# Designing a nanobody against a bacterial DUF86 domain-containing protein

The target is a bacterial DUF86 domain-containing protein: MTNPSPLPRLTDIVEAIERIYKALGNISTFDDFKTDWQLQWIVERGVEIVSEASRHLSVELKERHPDIPWPKVAGIGNIIRHDYENVSLPIMWRLLEEYLPALEKVCRHELEVEIARRKTQQ

The starting nanobody, numbered sequentially rather than by an antibody scheme: QVQLAESGGGLVQPGGSLRLSCSASGGLFVLKVAGWYRQAPGKQRELVASIEGGSSGETNYADSVKGRFTISRDNVEKRVYLEMNNLKPEDTAVYYCNAKNNKREYWGQGTQVTVSS

Computed backbone of the complex, before any changes:
């Protein structure tokens, strides 16, 4: 039995997080984020990419990292798409502050493991 | 709204080691340049070490501490550390945790490090 390589999905997640961080730049408060619709749009798209890619990661990978709230990550895209009165902004801000650093660390680790595994198969 | 709190200071003999820790709360710590500064009595505050935010993690050190001190950060736990080895009397100072970006800069209250026989 073979699972699809996680390499494309892990790469998508890491790159989206890097772009989210770059776009946030010098933002330090929720109020700064709340008043900048252009930034919100960029972050929303980045978060949607992270959410979609995470849904395609294997159960085995996710079970190695139980501290990541994988169901919340997978579901955030749906919350964003149904935000009618700015309900998603506080939820997105919490993702940025609380979960993105841990998710980046996990995904970079798994990416390095997969790259190393591929080198030994050469 | 970033708050910084230092710990780990104390009295140590020359040649000894200490590990300073700084905890951060709020304000997207992951995006900030974190660092340690020190100020000895009668002297100006000087940079000891800094570490870039985001995915970079690039470090910089004052010449006087290169090879002896190591800065690191934990973006998950929102902490920055300074491992200080081979301490010398001239390292005696109040050490301050710092976090900043181009618009805002935050300081801890400081922790005393004293290197004396």
């Amino acid at each position: 039995m073979t699972n699809p390589s996680p390499l494309p999905r892990l790469t998508d997640i890491v790159e989206a997080i890097e772009r989210i961080y770059k776009a946030l730049g010098n933002i330090s408060t929720f109020d700064d984020f709340k008043t900048d619709w252009q930034l919100q749009w960029i972050v929303e798209r980045g978060v949607e990419i992270v959410s979609e890619a995470s849904r395609h990661l294997s159960v085995e990978l996710k079970e190695r990292h139980p501290d990541i709230p994988w169901p919340k990550v997978a579901g955030i895209g749906n919350i964003i798409r149904h935000d009618y009165e700015n309900v998603s902004l506080p939820i997105m801000w919490r993702l940025l502050e609380e979960y993105l650093p841990a998710l980046e660390k996990v995904c970079r680790h798994e990416l390095e493991v997969e790259i190393a595994r591929r080198k030994t198969q050469q | 709204q970033v708050q910084l709190a230092e710990s780990g200071g104390g009295l140590v003999q020359p040649g000894g080691s200490l590990r300073l820790s700084c905890s951060a709360s709020g304000g997207l710590f992951v995006l900030k340049v974190a660092g340690w500064y020190r100020q000895a009595p009668g002297k100006q505050r000087e940079l000891v070490a800094s570490i870039e935010g985001g995915s970079s993690g690039e470090t910089n050190y004052a010449d006087s501490v290169k090879g002896r001190f190591t800065i690191s950060r934990d973006n998950v736990e929102k902490r920055v550390y300074l491992e200080m080895n081979n301490l010398k009397p001239e390292d005696t100072a109040v050490y301050y945790c710092n976090a900043k970006n181009n618009k805002r800069e935050y300081w801890g209250q400081g922790t005393q490090v004293t290197v004396s026989s």

All structures and binding effects described here are computed, and none has been measured.

## The CDR loops and the target's Y21, N26 and E97

The starting nanobody is our first reference. Its G26, in CDR1, grazes the target's E97, while N101, in CDR3, rests against the target's N26 and hydrogen-bonds to that residue's backbone and to S28. Does combining G26->V with N101->Q leave predicted affinity intact?

Result: No, predicted affinity drops sharply. The design has no reliable bound structure. Valine may restrict the loop, or the longer glutamine may overshoot its partners, but the two effects cannot be separated.

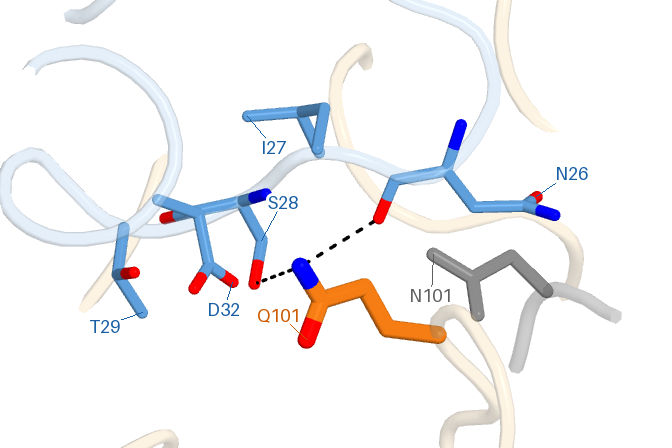
N101->Q near the target's N26, S28 and D32, with the old side chain in gray, the new one in orange and target residues in blue. Dashes in these pictures mark polar contacts in a single prediction; the text follows the consensus of the predictions, so the two can differ.

In CDR2, the binder's G54 just brushes the target's Y21. Is G54->L expected to gain or lose affinity?

Result: It is expected to lose a great deal. No convincing complex emerges. Leucine can pair well with an aromatic ring, but this turn may need glycine's small size or backbone freedom.

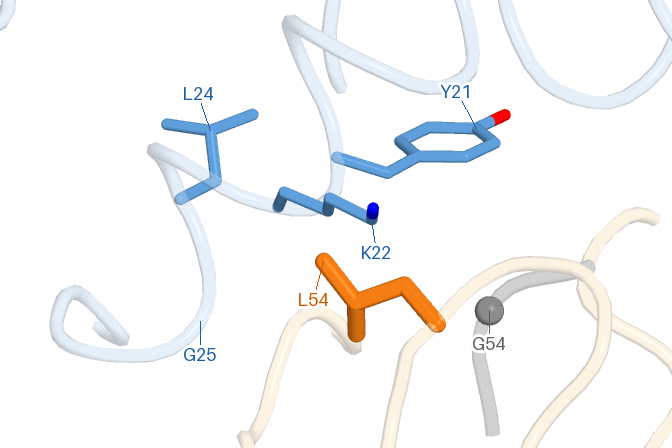
G54->L beside the target's Y21, K22, L24 and G25.

Arginine offers a longer, charged side chain at the same glycine next to the target's Y21. Should G54->R be considered a downgrade?

Result: Yes, a predicted downgrade, though milder than with leucine. The binding mode is again uncertain. Two such different replacements both faring worse suggests that bulk itself, or the loss of glycine, is the problem.

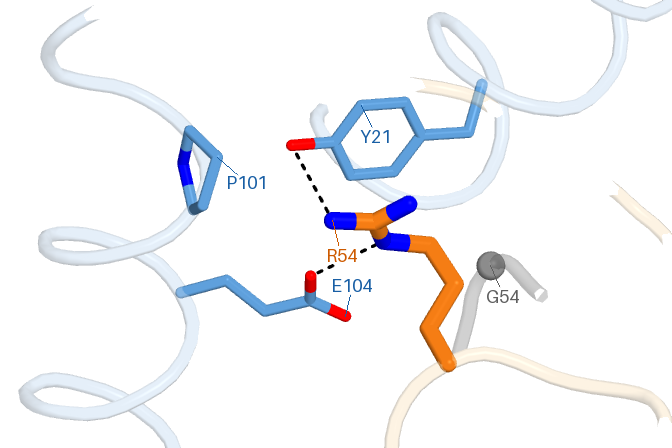
G54->R with the target's Y21, P101 and E104.

The binder's L31, in CDR1, lies against the target's Y21 and L24. Does L31->I preserve modelled affinity?

Result: No, modelled affinity falls steeply, and the nanobody cannot be placed with confidence. Isoleucine is the same size as leucine but branches closer to the backbone, where space may be tight.

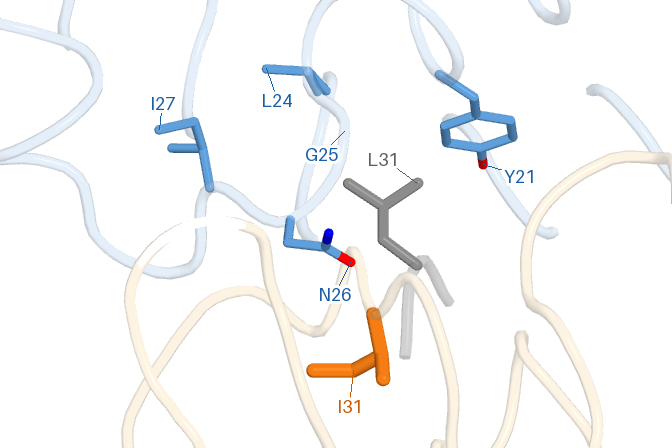
L31->I near the target's Y21, L24 and G25 to I27.

The binder's G27 hydrogen-bonds through its backbone to the target's E97. Would G27->S be predicted to gain or lose affinity?

Result: A large loss is expected, with no dependable bound arrangement. Serine could in principle make the same backbone bond, so the loop may rely on a conformation that comes easily only to glycine.

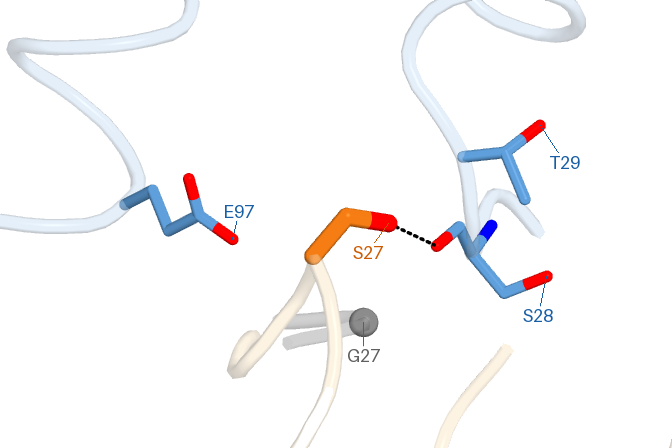
G27->S with the target's S28, T29 and E97.

## The target's W93 patch and N26 loop

The binder's L28 nestles against the target's W93, L96 and E97, while its L31 meets Y21 and L24. Is L28->Y together with L31->Q a downgrade?

Result: Yes, a severe one by prediction. The model finds no trustworthy way to dock it. Both leucines give way to larger, more polar residues, and either could be responsible.

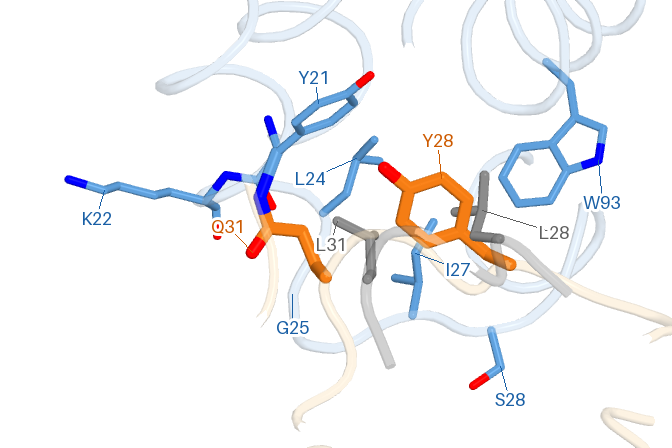
L28->Y and L31->Q among the target's Y21, L24, I27, S28 and W93.

The next design pairs L28->Y, at the target's W93 patch, with N102->T in CDR3. The binder's N102 leans on the target's N26 and bonds to it through its own backbone. Does computed affinity survive these swaps?

Result: No, computed affinity drops, and the complex is poorly defined. Tyrosine may be too large for its spot, although threonine's branching could also disturb CDR3.

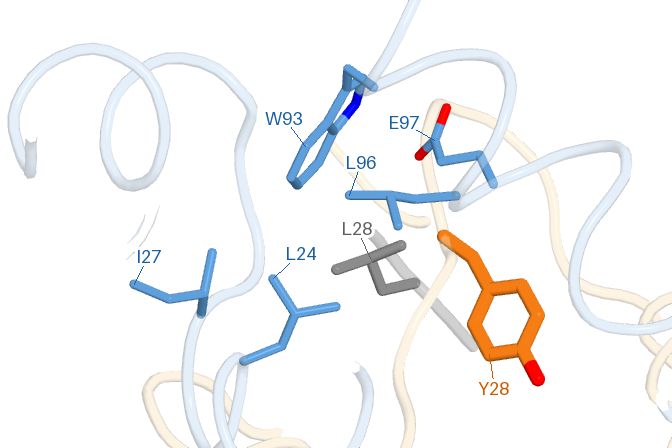
L28->Y laid onto the reference pose, near the target's W93, L96 and E97.

Now the binder's N102, with its backbone hydrogen bond to the target's N26, changes alone. Is N102->R predicted to gain or lose affinity?

Result: It is predicted to lose affinity. No clear binding mode appears. A compact asparagine may fit against the target's loop better than a long, charged arginine.

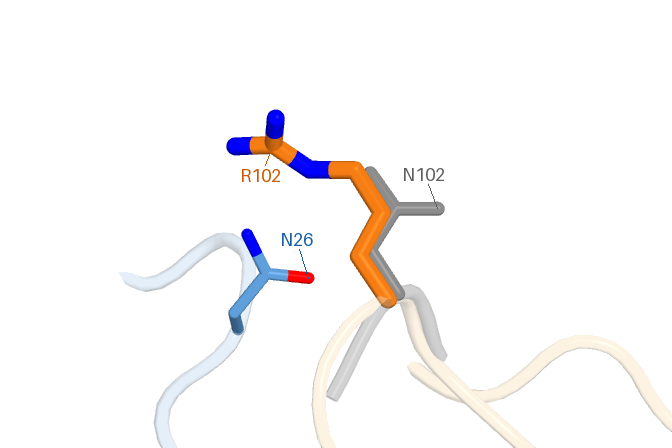
N102->R next to the target's N26.

L28->V shortens the binder side chain that touches the target's W93, L96 and E97, while keeping it hydrophobic. Is this a step down?

Result: Yes, a large predicted step down, without a credible bound structure. Valine probably cannot reach as far into the patch, suggesting that shape matters here as well as hydrophobicity.

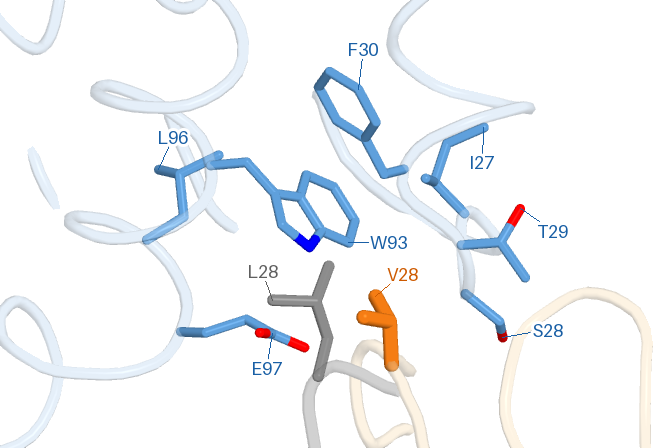
L28->V superimposed on the reference pose, with the target's I27, W93, L96 and E97.

L28->F offers the target's W93 patch an aromatic ring, while L31->I reshapes the binder's contact with Y21 and L24. Does the pair leave predicted affinity intact?

Result: No, predicted affinity collapses, and the docking is unresolved. L31->I is already very costly alone, so this design says little about phenylalanine.

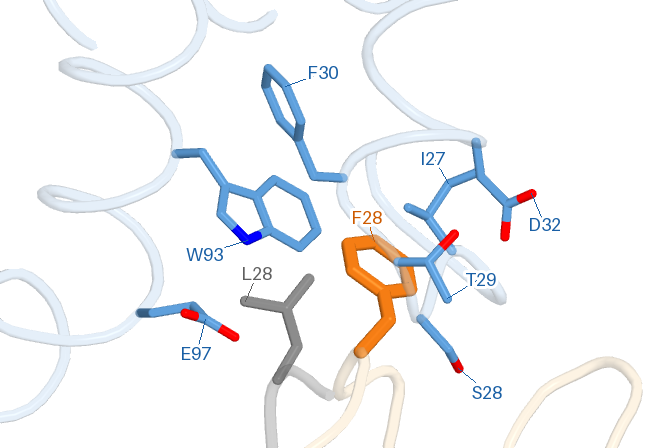
L28->F overlaid on the reference pose, near the target's I27, S28, W93 and E97.

## CDR1, CDR3 and the edges of the interface

The binder's A34, at the end of CDR1, has no lasting contact with the target. Would A34->Q be expected to gain or lose affinity?

Result: It is expected to lose affinity, and no firm pose is found. Contacts do not explain this, though a polar glutamine might unsettle the nanobody's own packing.

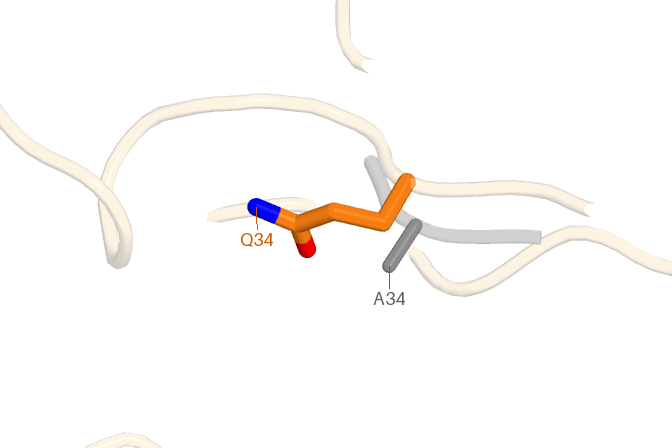
A34->Q, with no target residue close enough to be drawn.

The binder's V30 sits against the target's Y21 and P101, whereas G57, in CDR2, makes no consistent contact. Is V30->M with G57->T a downgrade?

Result: No, it is a predicted upgrade and becomes the reference. M30 keeps both partners, and T57 stays clear of the target. In the binder's framework, V76 now touches the target's P101, and K78 hydrogen-bonds to the backbone of E97. Flexible methionine may let the surfaces settle together, but neither swap is tested alone.

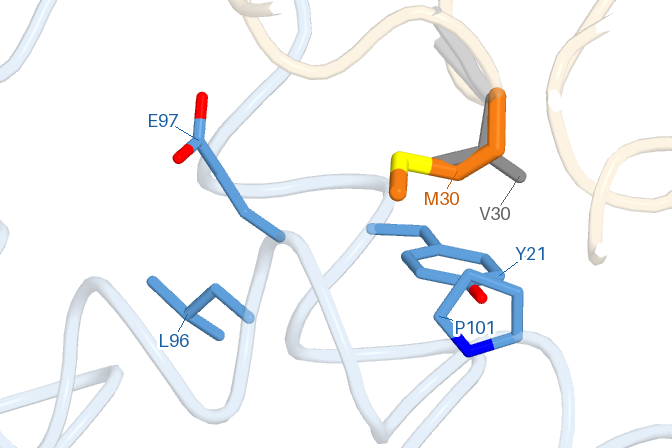
V30->M with the target's Y21, L96, E97 and P101.

In CDR3, the binder's R104 forms a salt bridge with the target's D32, and Y106 lightly contacts the target's S28. Do R104->P and Y106->S preserve the new reference's modelled affinity?

Result: No, modelled affinity declines, leaving the binding mode in doubt. Proline may constrain the backbone, or losing the tyrosine ring may deprive the loop of support.

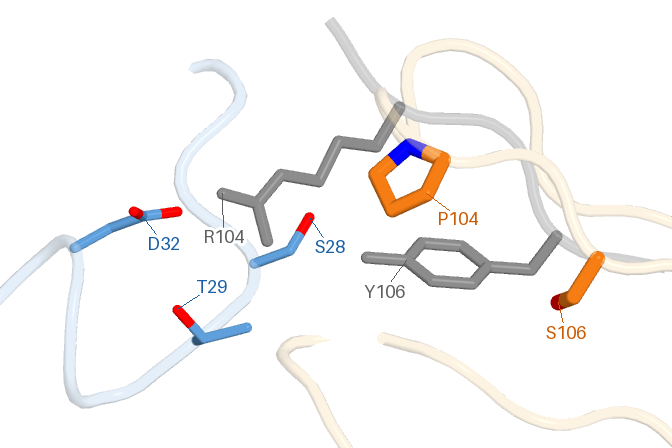
R104->P and Y106->S near the target's S28, T29 and D32.

The binder's K32 hydrogen-bonds to the target's S28. Is K32->L predicted to gain or lose affinity?

Result: It is predicted to gain, and the swap is carried forward. L32 only skims the target's S28, which now makes a backbone-to-backbone hydrogen bond with the binder's L28 and another hydrogen bond with Y106. The binder loses N101's bond to S28 and L28's contact with the target's I27. Removing the lysine may let the two backbones pair more closely.

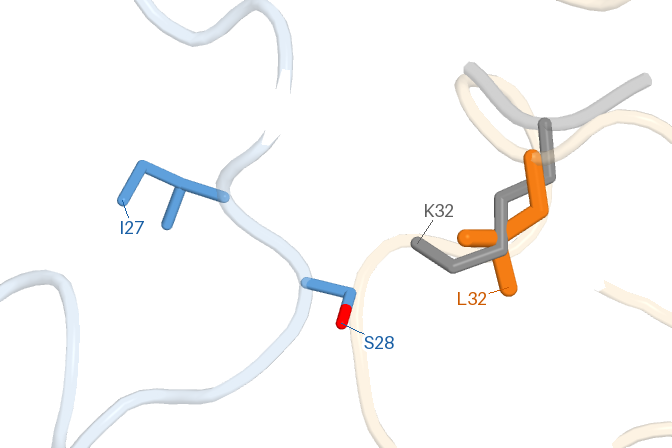
K32->L beside the target's I27 and S28.

L31->S puts a small hydroxyl group in place of the binder leucine resting on the target's Y21 and L24. Should this count as a downgrade?

Result: No, the prediction is an upgrade, making this the reference. S31 hydrogen-bonds to the backbone of the target's I27. The binder's L28 also settles against the target's S28, and N102 adds a hydrogen bond to N26. Exposed loop backbone may suit a small polar partner better than a hydrophobic one, although the earlier isoleucine swap was made in a different background.

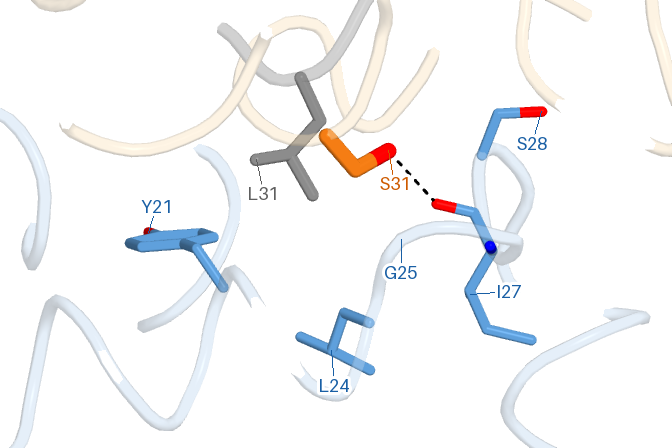
L31->S with the target's Y21, L24, G25, I27 and S28.

The binder's A34 still has no stable target contact, while N101 touches the target's N26 and bonds to its backbone. Does A34->M with N101->D leave predicted affinity intact?

Result: Predicted affinity actually increases, and both swaps are kept. M34 stays off the target. D101 contacts and hydrogen-bonds to the target's S28, while the binder's S31 gains bonds to N26 and the G25 backbone and lies against N26. Lost are the binder's G27 bond to E97, its L28 contact with L24 and one N102 bond to N26.

Aspartate is a good acceptor for a serine hydroxyl, and methionine might support the binder's fold better than glutamine does. Either could account for the gain.

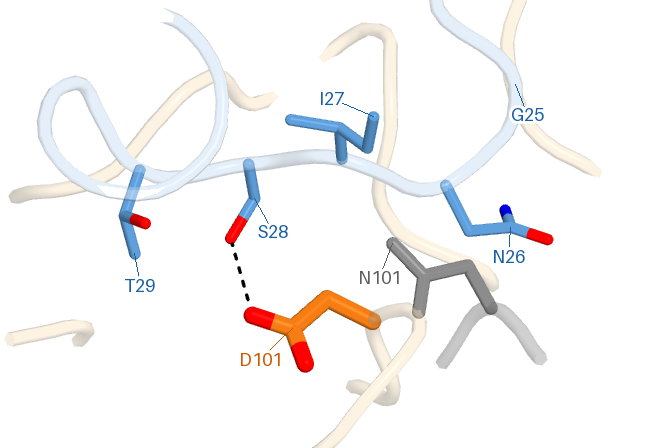
N101->D alongside the target's loop from G25 to T29.

## CDR2 and the contacts from the target's G25 to D32

The binder's E58, in CDR2, has no persistent partner on the target. Would E58->D be expected to gain or lose affinity?

Result: Likely neither; predicted affinity holds about steady, and the reference is unchanged. D58 makes no lasting contact either, as one might expect after shortening a side chain away from the interface while keeping its charge.

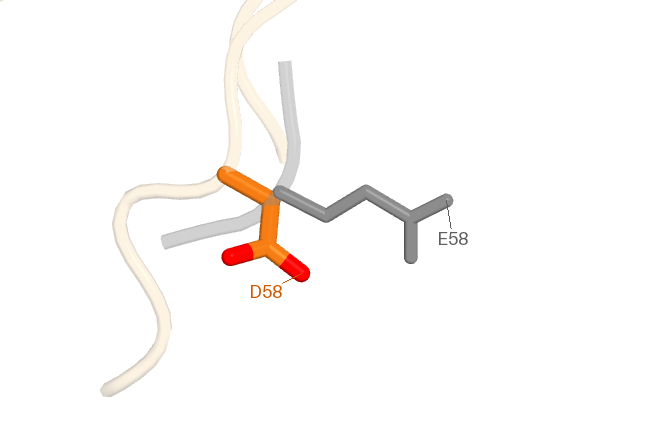
E58->D, with no target residue near enough to show.

The binder's S31 now hydrogen-bonds to the target's G25, N26 and I27 and fits against N26 and S28. Is S31->R a downgrade?

Result: Yes, a major predicted downgrade, with no well-defined complex. Arginine can donate hydrogen bonds, but it is probably far too long to make them where serine does.

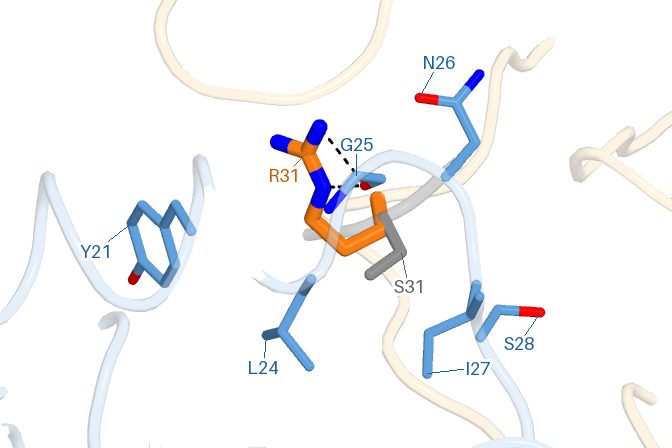
S31->R among the target's Y21, L24 and G25 to S28.

R104->G removes the binder side chain that forms a salt bridge with the target's D32. Does computed affinity remain intact?

Result: Computed affinity actually rises, and this design becomes the reference. G104 has no regular target contact, but the binder's N102 now hydrogen-bonds to D32. Glycine may free CDR3 to bring other residues to that aspartate. The earlier loss with R104->P and Y106->S therefore need not reflect the missing salt bridge.

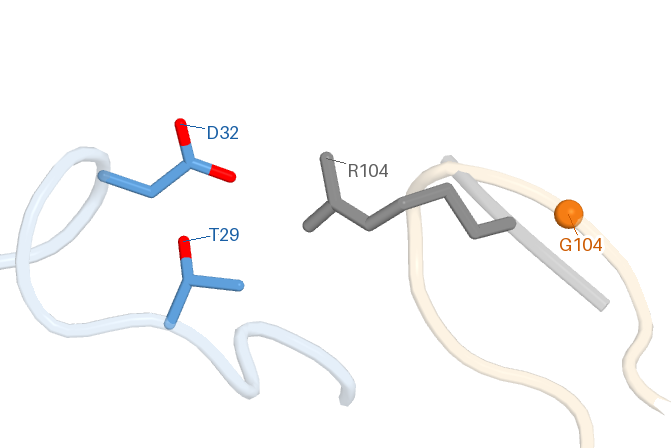
R104->G near the target's T29 and D32.

## The whole interface

The best design carries V30->M, L31->S, K32->L, A34->M, G57->T, N101->D and R104->G. It has a confidently modelled interface and is predicted to bind far better than the starting nanobody.

Its sequence is: QVQLAESGGGLVQPGGSLRLSCSASGGLFMSLVMGWYRQAPGKQRELVASIEGGSSTETNYADSVKGRFTISRDNVEKRVYLEMNNLKPEDTAVYYCNAKDNKGEYWGQGTQVTVSS

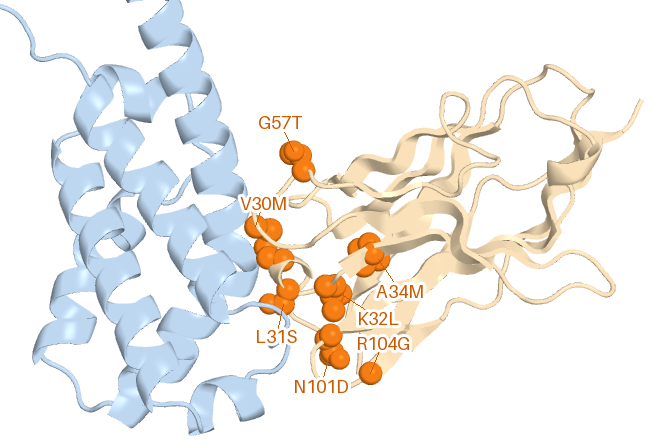
The final complex, with the target in pale blue, the binder in pale orange and side chains that differ from the start as orange spheres.

On the target's helices, the predictions favor well-fitted hydrophobic side chains: leucine at binder position 28 against W93, L96 and E97, and methionine at 30 against Y21 and P101, though methionine is only tested with a second swap. Around them, the binder's S55 meets the target's E18 and E104, V76 meets A102 and K105, and K78 bonds to the E97 backbone.

Along the target's G25 to S28 loop, the predictions favor compact polar residues and close backbone pairing. Serine at binder position 31 bonds to the loop backbone, asparagine at 102 lies along N26 and I27, and aspartate at 101, also introduced in a pair, bonds to S28. Leucine is preferred to lysine at binder position 32. Glycine is preferred to arginine at 104, with the target's D32 met instead by the binder's N102 and a salt bridge from K103.

The predictions argue against replacing the binder's glycines at 27 and 54, shortening L28, or placing isoleucine or arginine at 31, glutamine at 34 or arginine at 102. Overall, they favor a binder that fills the hydrophobic patches precisely and leaves room for its own loops to approach the target's backbone.